# Designing a minibinder against Imm1

A phenylalanine on a loop of the *Saccharothrix* immunity protein Imm1 offers a binder an aromatic ring to rest against. The site extends from there across several strands to a second loop bearing isoleucine and leucine side chains.

Target sequence: MHGLLIYYFSGDNRADEPVTVDSEVALDDVLSEILANPQPHPTVVYAEIRPTIGLPGLPDHQLKFDLDTQHHVGAVHLFGPKDFLEAGVTSGADDTTAWIALPRQTDTWVPSDVTLYIDRDTEFPKEATLQLSLLRELLHEFMRTGKRPICVG

Starting binder, 65 residues: GLSKKNKKEIKEVVKKVREEAKKYGYTKLKYFITKPKDGYLVEILVKNDKGKPAFATYYLKEKKD

Co-folded model of the target and the binder:
Amino acid sequence: MHGLLIYYFSGDNRADEPVTVDSEVALDDVLSEILANPQPHPTVVYAEIRPTIGLPGLPDHQLKFDLDTQHHVGAVHLFGPKDFLEAGVTSGADDTTAWIALPRQTDTWVPSDVTLYIDRDTEFPKEATLQLSLLRELLHEFMRTGKRPICVG
Amino acid sequence: GLSKKNKKEIKEVVKKVREEAKKYGYTKLKYFITKPKDGYLVEILVKNDKGKPAFATYYLKEKKD
């Protein structure tokens, strides 16, 4: 199984040494560690199944997620080529697309005291809040496919 | 802000990525710096003329001059 490269802070660990996970259990273990250790920055994720450019190999995409451990919610931002979309999307003049994952249900409720971050200056919109179980499903799908997960909008 | 030592390190990693990406036609470059803990997270985005992206991430420990 192709895995994920995950940049996160674990106790005294630095984010410059990514963790490679190559199984569902390993991914869930990393998620449990992140939940137990509040992160000072959104977690950066690369899928190994996707192509790279050059040496040592620059990934063609980036997934970021942030979690709120008290409310068991999070949010996901994806950067990558348009082939993150459904079949039939091809390269074009501007082949880079950024997406914020949305729950497919339109009446999702979010507590007012939840704040989730894309980066140091930018918050996720409230409608992008995902239940932790959906975010977990999203990451498992991303590890398997290397494409924008279909479990979200 | 940034110390002279950290500025030099950031310039070095950006230069390495720029030079490698250029070999493959990825000549547009942006990078972003944040300080999430005891260092700097440097995220680099490069694009070719068709808009295809490539990414690099570095975490550089804070250093004092």

Nothing here is measured in a laboratory: structures and outcomes alike are computed predictions.

The starting binder lays its third strand across target Y7, Y46 and F79. Its helix meets the target loop around I53, and the loop after its first strand reaches target F9. Each design mutates the incumbent, the best binder so far. Residues belong to the binder unless marked as the target's.

## Design 1: A54Q

A54, in the third strand, nestles against target I53 and L58. Introducing A54Q greatly decreases predicted affinity, and the mutation is discarded. No reliable bound structure emerges. Glutamine is probably too large for this hydrophobic spot, and perhaps too polar.

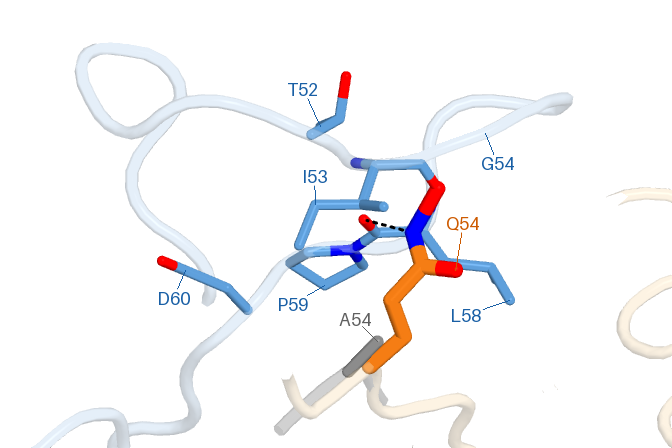
A54Q beside target I53, L58 and D60, with the old side chain gray, the new one orange and target residues blue. Only one of the repeated predictions is pictured each time, with dashes for its possible hydrogen bonds; the description keeps to bonds found in a majority of the models.

## Design 2: E20D and P36H

E20, in the helix, touches target G54 and L55 and hydrogen-bonds to the latter's backbone. P36, in a loop, meets target F9, P40 and H41. After both mutations, the binder shows a large loss in predicted affinity, so the incumbent stands.

D20 has no stable partner, and H36 retains only target P40. Aspartate may be too short and histidine may unsettle a loop that proline stiffens, but their effects cannot be separated.

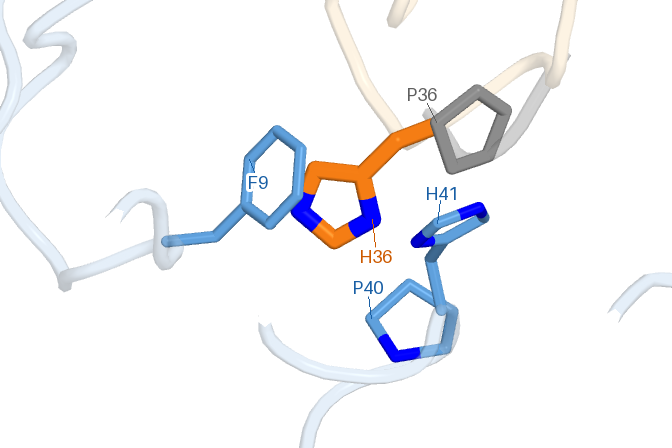
P36H with target F9, P40 and H41.

## Design 3: I33W

I33, in the first strand, makes no lasting contact with Imm1. The I33W variant has predicted affinity similar to the incumbent's and is not kept. Tryptophan also fails to engage the target, which probably explains why its bulk matters little.

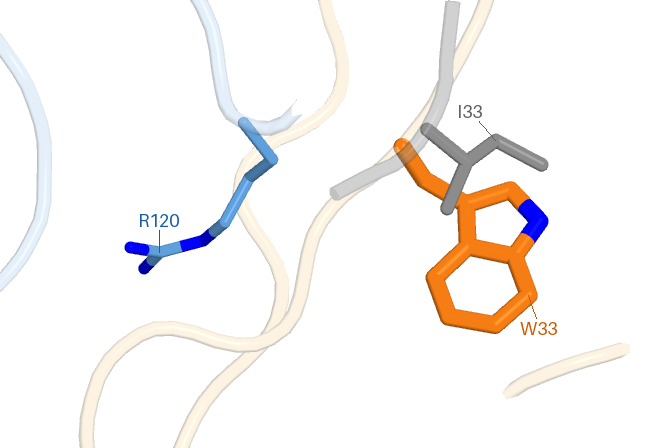
I33W shown with target R120.

## Design 4: P53M and Y59F

In the third strand, P53 touches target G80, P81 and T96, while Y59 lies against target F9, R14, A15 and D16. Together the mutations help predicted binding, and this design becomes the incumbent.

M53 contacts target T96 and forms a backbone hydrogen bond to it. F59 gives up target R14 but adds target Y7, Y8, E17 and P18. Replacing proline frees a backbone NH, and dropping the tyrosine hydroxyl may let the ring settle closer. Either could account for the gain.

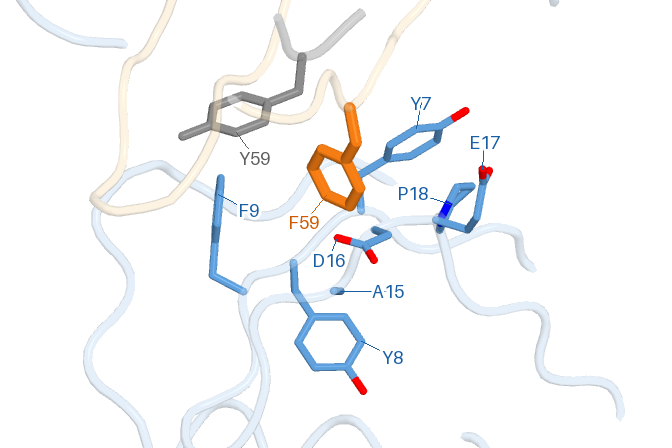
Y59F among target Y7 to F9 and A15 to P18.

## Design 5: Y26D and F55V

Y26, in a loop, touches target I53. F55, in the third strand, sits among target Y46, D60, H61, Q62 and F79, its backbone bonded to that of target P59. Introducing the pair sharply decreases predicted affinity, and neither is kept.

The binder can no longer be placed with confidence. Removing the central aromatic ring is a plausible cause, although a new charge beside target I53 may also contribute.

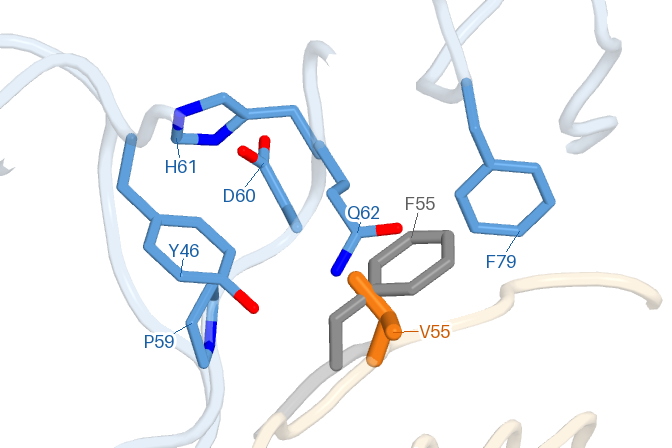
F55V with target Y46, Q62 and F79.

## Design 6: L41V

L41, in the second strand, rests on target H41. After L41V, predicted affinity is on a par with that of the incumbent, which stays. Valine touches target F9 as well as H41, while T57 loses a backbone hydrogen bond to target Y7. The position seems to tolerate a smaller hydrophobic residue.

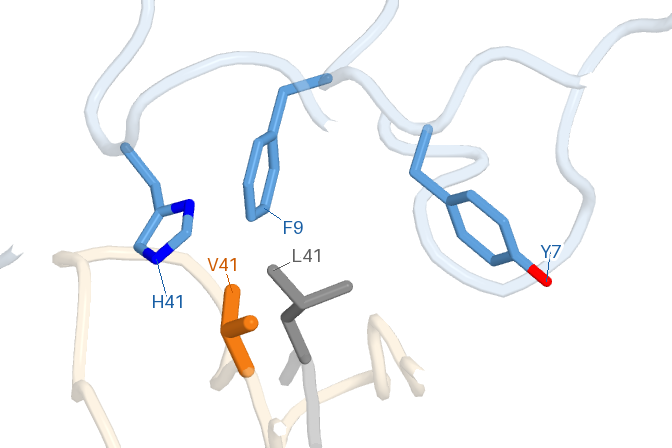
L41V with target Y7, F9 and H41.

## Design 7: M53F

M53 lies against target T96 and makes a backbone hydrogen bond to it. The M53F variant has lower predicted affinity, so methionine stays. Both interactions persist, leaving the loss unexplained by contacts. A rigid ring may simply fit less well than a flexible chain.

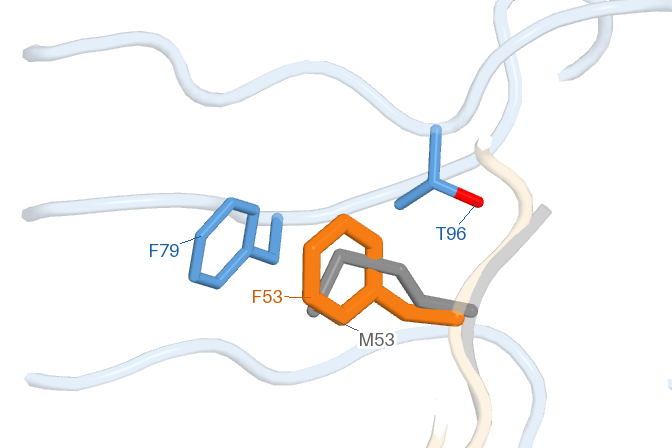
M53F beside target F79 and T96.

## Design 8: L41I and A56P

L41 contacts target H41, and A56, in the third strand, only grazes target Y46 and L58. The two mutations hurt predicted binding and are dropped.

I41 touches target F9 and H41, and P56 meets target L58. New backbone hydrogen bonds appear along the third strand, but the helix loses contacts with target G54, L55 and L58. Proline may distort the strand and shift the binder, though isoleucine's share is unknown.

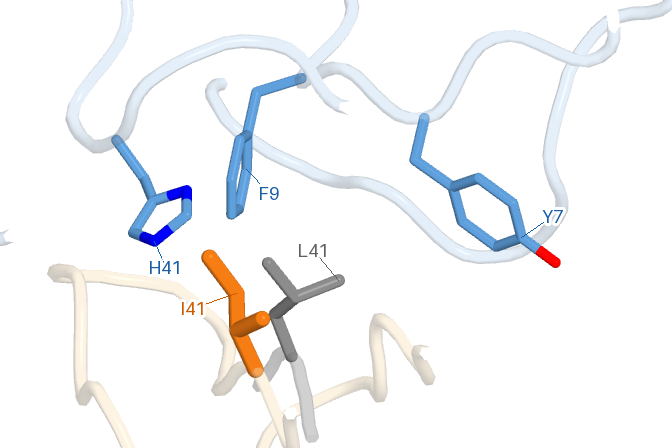
L41I with target Y7, F9 and H41.

## Design 9: D38Q and F59V

D38, in a loop, touches target R14, while F59 spans target Y7 to F9 and A15 to P18. Introducing both mutations leaves predicted affinity about unchanged, and the incumbent remains.

V59 keeps only target Y7, A15 and D16, whereas Q38 adds a backbone hydrogen bond with target A15. A gain may offset a loss, or both effects may be small.

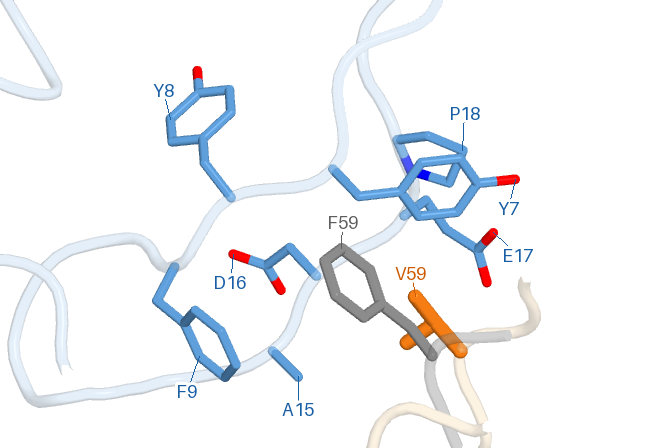
F59V among target Y7 to F9 and A15 to P18.

## Design 10: Y24E

Y24, in the helix, touches target G54 in the incumbent. After Y24E, the binder shows a gain in predicted affinity, and the mutation is carried forward.

E24 reaches target I53 as well as G54. Elsewhere, L41 picks up target F9 and E20 releases target G54. Glutamate's methylene groups may fit along the loop while its charge stays solvated, but no salt bridge appears to explain the gain.

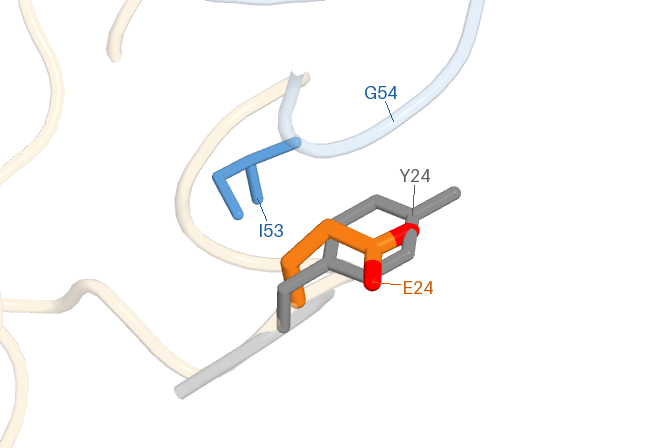
Y24E beside target I53 and G54.

## Design 11: D38E and L41M

D38 leans on target R14, and L41 on target F9 and H41. The double variant has higher predicted affinity and becomes the incumbent.

Both residues keep those partners, and E38 adds backbone hydrogen bonds with target N13 and A15. Closer pairing of the loops is a likely reason, although flexible methionine may also fit better. Neither mutation is tested alone.

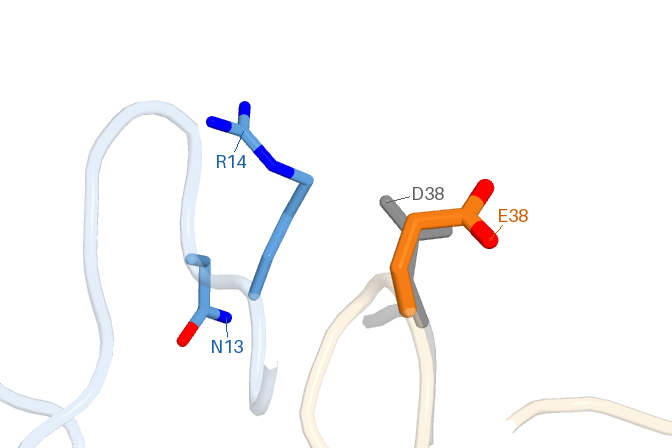
D38E with target N13 and R14.

## Design 12: E24R

E24 lies along target I53 and G54. Changing it to arginine hurts predicted binding severely, so glutamate stays. With no dependable bound structure, the reason is uncertain, but the position may disfavor positive charge or so long a side chain.

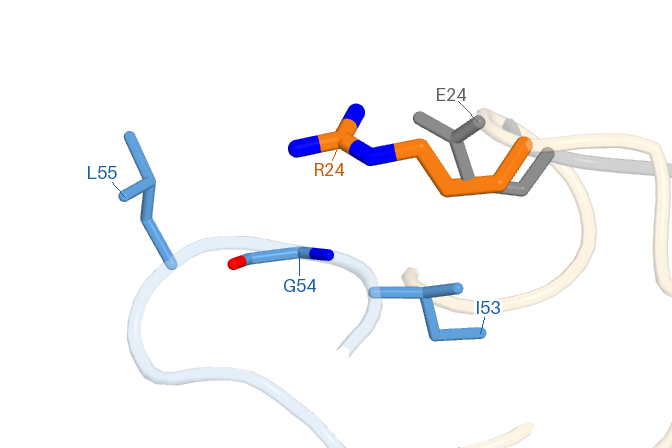
E24R with target I53, G54 and L55.

## Design 13: P36M and M53Q

P36 now touches target F9 and N13, and M53 touches target F79 and T96. Introducing the two mutations greatly decreases predicted affinity, and both are rejected.

M36 loses target N13, and Q53 loses target F79. Backbone hydrogen bonds from K37 to target N13 and from E38 to target A15 also vanish. A looser loop and a more polar residue at 53 could each contribute.

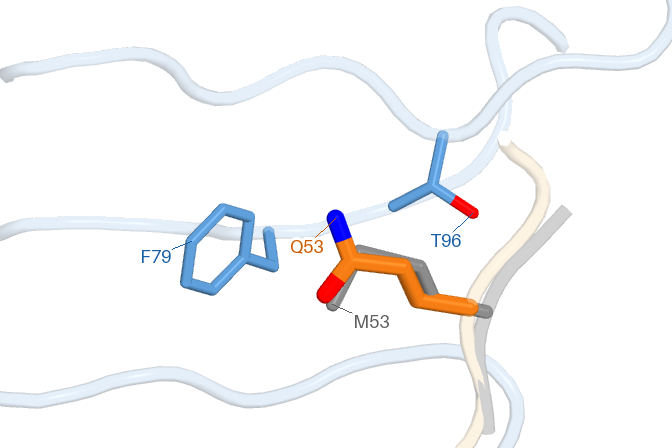
M53Q beside target F79 and T96.

## Design 14: E24I and G39Y

E24 contacts target I53 and G54, while G39, in a loop, just brushes target A15. After both mutations, the binder shows a loss in predicted affinity, and the incumbent holds.

I24 keeps the same partners, and Y39 spreads over target F9, R14, A15 and D16. However, P36 loses target N13, and K37 loses its backbone bond to that residue. Disturbed loop pairing or the missing charge at 24 may outweigh the added packing.

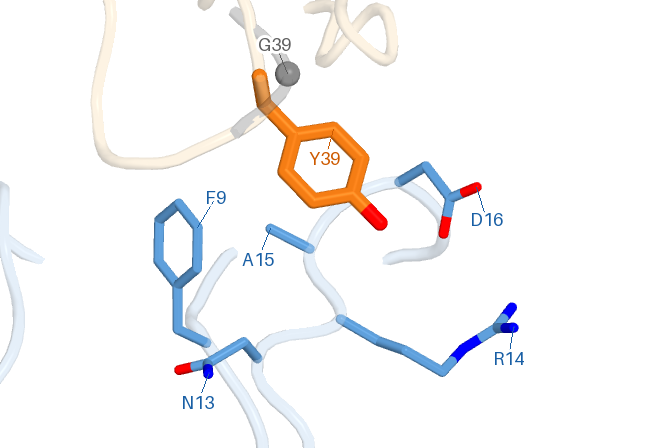
G39Y with target F9 and N13 to D16, the old binder superimposed on the new pose.

## Design 15: G39R and M53W

G39 makes only glancing contact with target A15, and M53 rests on target F79 and T96. This variant has far lower predicted affinity and is set aside.

W53 preserves methionine's contacts and R39 reaches target F9, but P36 and K37 leave target N13 for target P40. Replacing glycine may reshape the loop, and tryptophan may fit poorly, as phenylalanine seems to at 53.

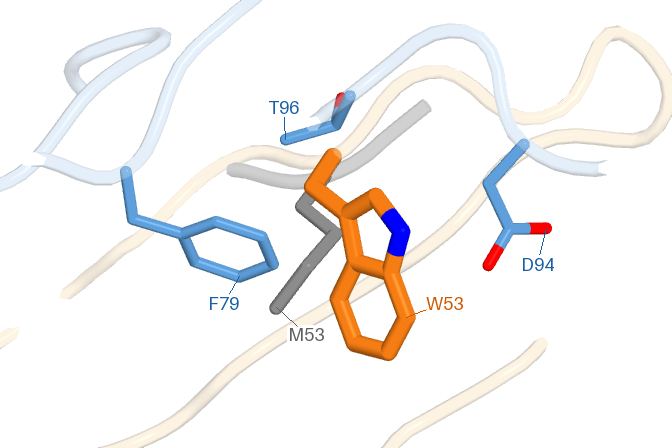
M53W with target F79, D94 and T96.

## Design 16: K52Q and F59S

K52, in the third strand, touches target D94, and F59 covers target Y7 to F9 and A15 to P18. The pair hurts predicted binding and is not retained.

Q52 adds hydrogen bonds to the backbone of target A93 and D94, while S59 only hydrogen-bonds to the backbone of target D16. These polar interactions probably cannot replace the ring's broad packing.

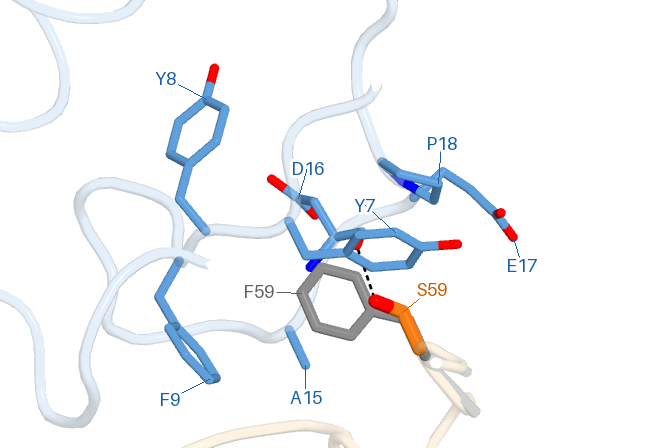
F59S among target Y7 to F9 and A15 to P18.

## Design 17: A54L and L60W

A54 sits against target I53 and L58, while L60, farther along the strand, scarcely reaches target A15. Introducing both mutations decreases predicted affinity, leaving the incumbent in place.

W60 remains peripheral. L54 adds target D60, but Y26 loses target I53. As with A54Q, crowding at 54 is plausible, although an effect of tryptophan cannot be excluded.

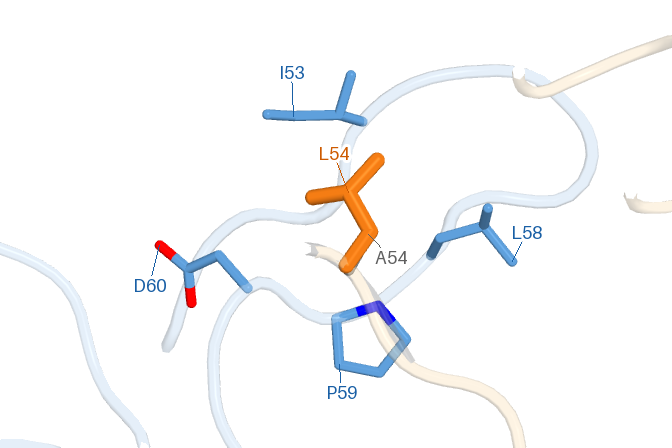
A54L beside target I53, L58 and D60.

## The resulting binder

Design 11 is the best overall, carrying Y24E, D38E, L41M, P53M and Y59F. It is predicted to bind far better than the starting binder, and its interface is modelled with confidence.

Final sequence: GLSKKNKKEIKEVVKKVREEAKKEGYTKLKYFITKPKEGYMVEILVKNDKGKMAFATYFLKEKKD

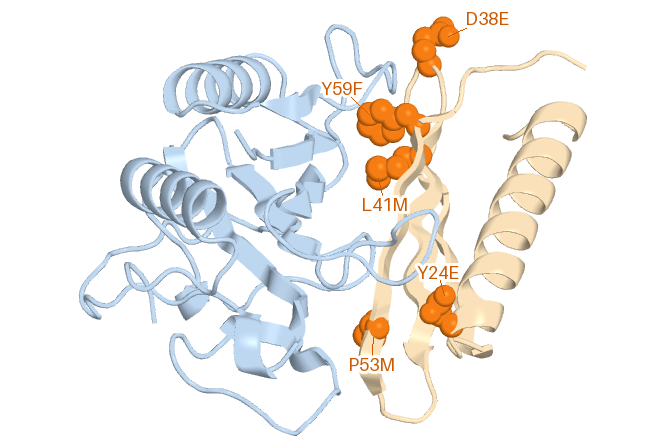
The final complex, with the target pale blue, the binder pale orange and side chains that differ from the start as orange spheres.

## What Imm1 wants from a binder

The predictions favor a closely fitted third strand: flexible, hydrophobic M53 against target F79 and T96, small A54 against target I53 and L58, and aromatic F55 among target Y46, Q62 and F79. T57 hydrogen-bonds to target Y7 and Y46. Position 59 suits a nonpolar residue, with phenylalanine packing broadly and valine tolerated alongside D38Q.

On the helix, they favor glutamate at 24 beside target I53 and G54. Near target F9, they favor a loop with P36, E38 and G39 whose backbone pairs with target N13 and A15, plus a hydrophobic residue at 41. E43 forms a salt bridge with target K64, though its importance is untested.

The predictions argue most directly against arginine at 24, phenylalanine at 53 and glutamine at 54. Paired mutations also suggest avoiding a shorter side chain at 20 or 55, proline at 56, serine at 59, and replacement of P36 or G39. Extra contacts are a poor guide when they come at the expense of existing ones.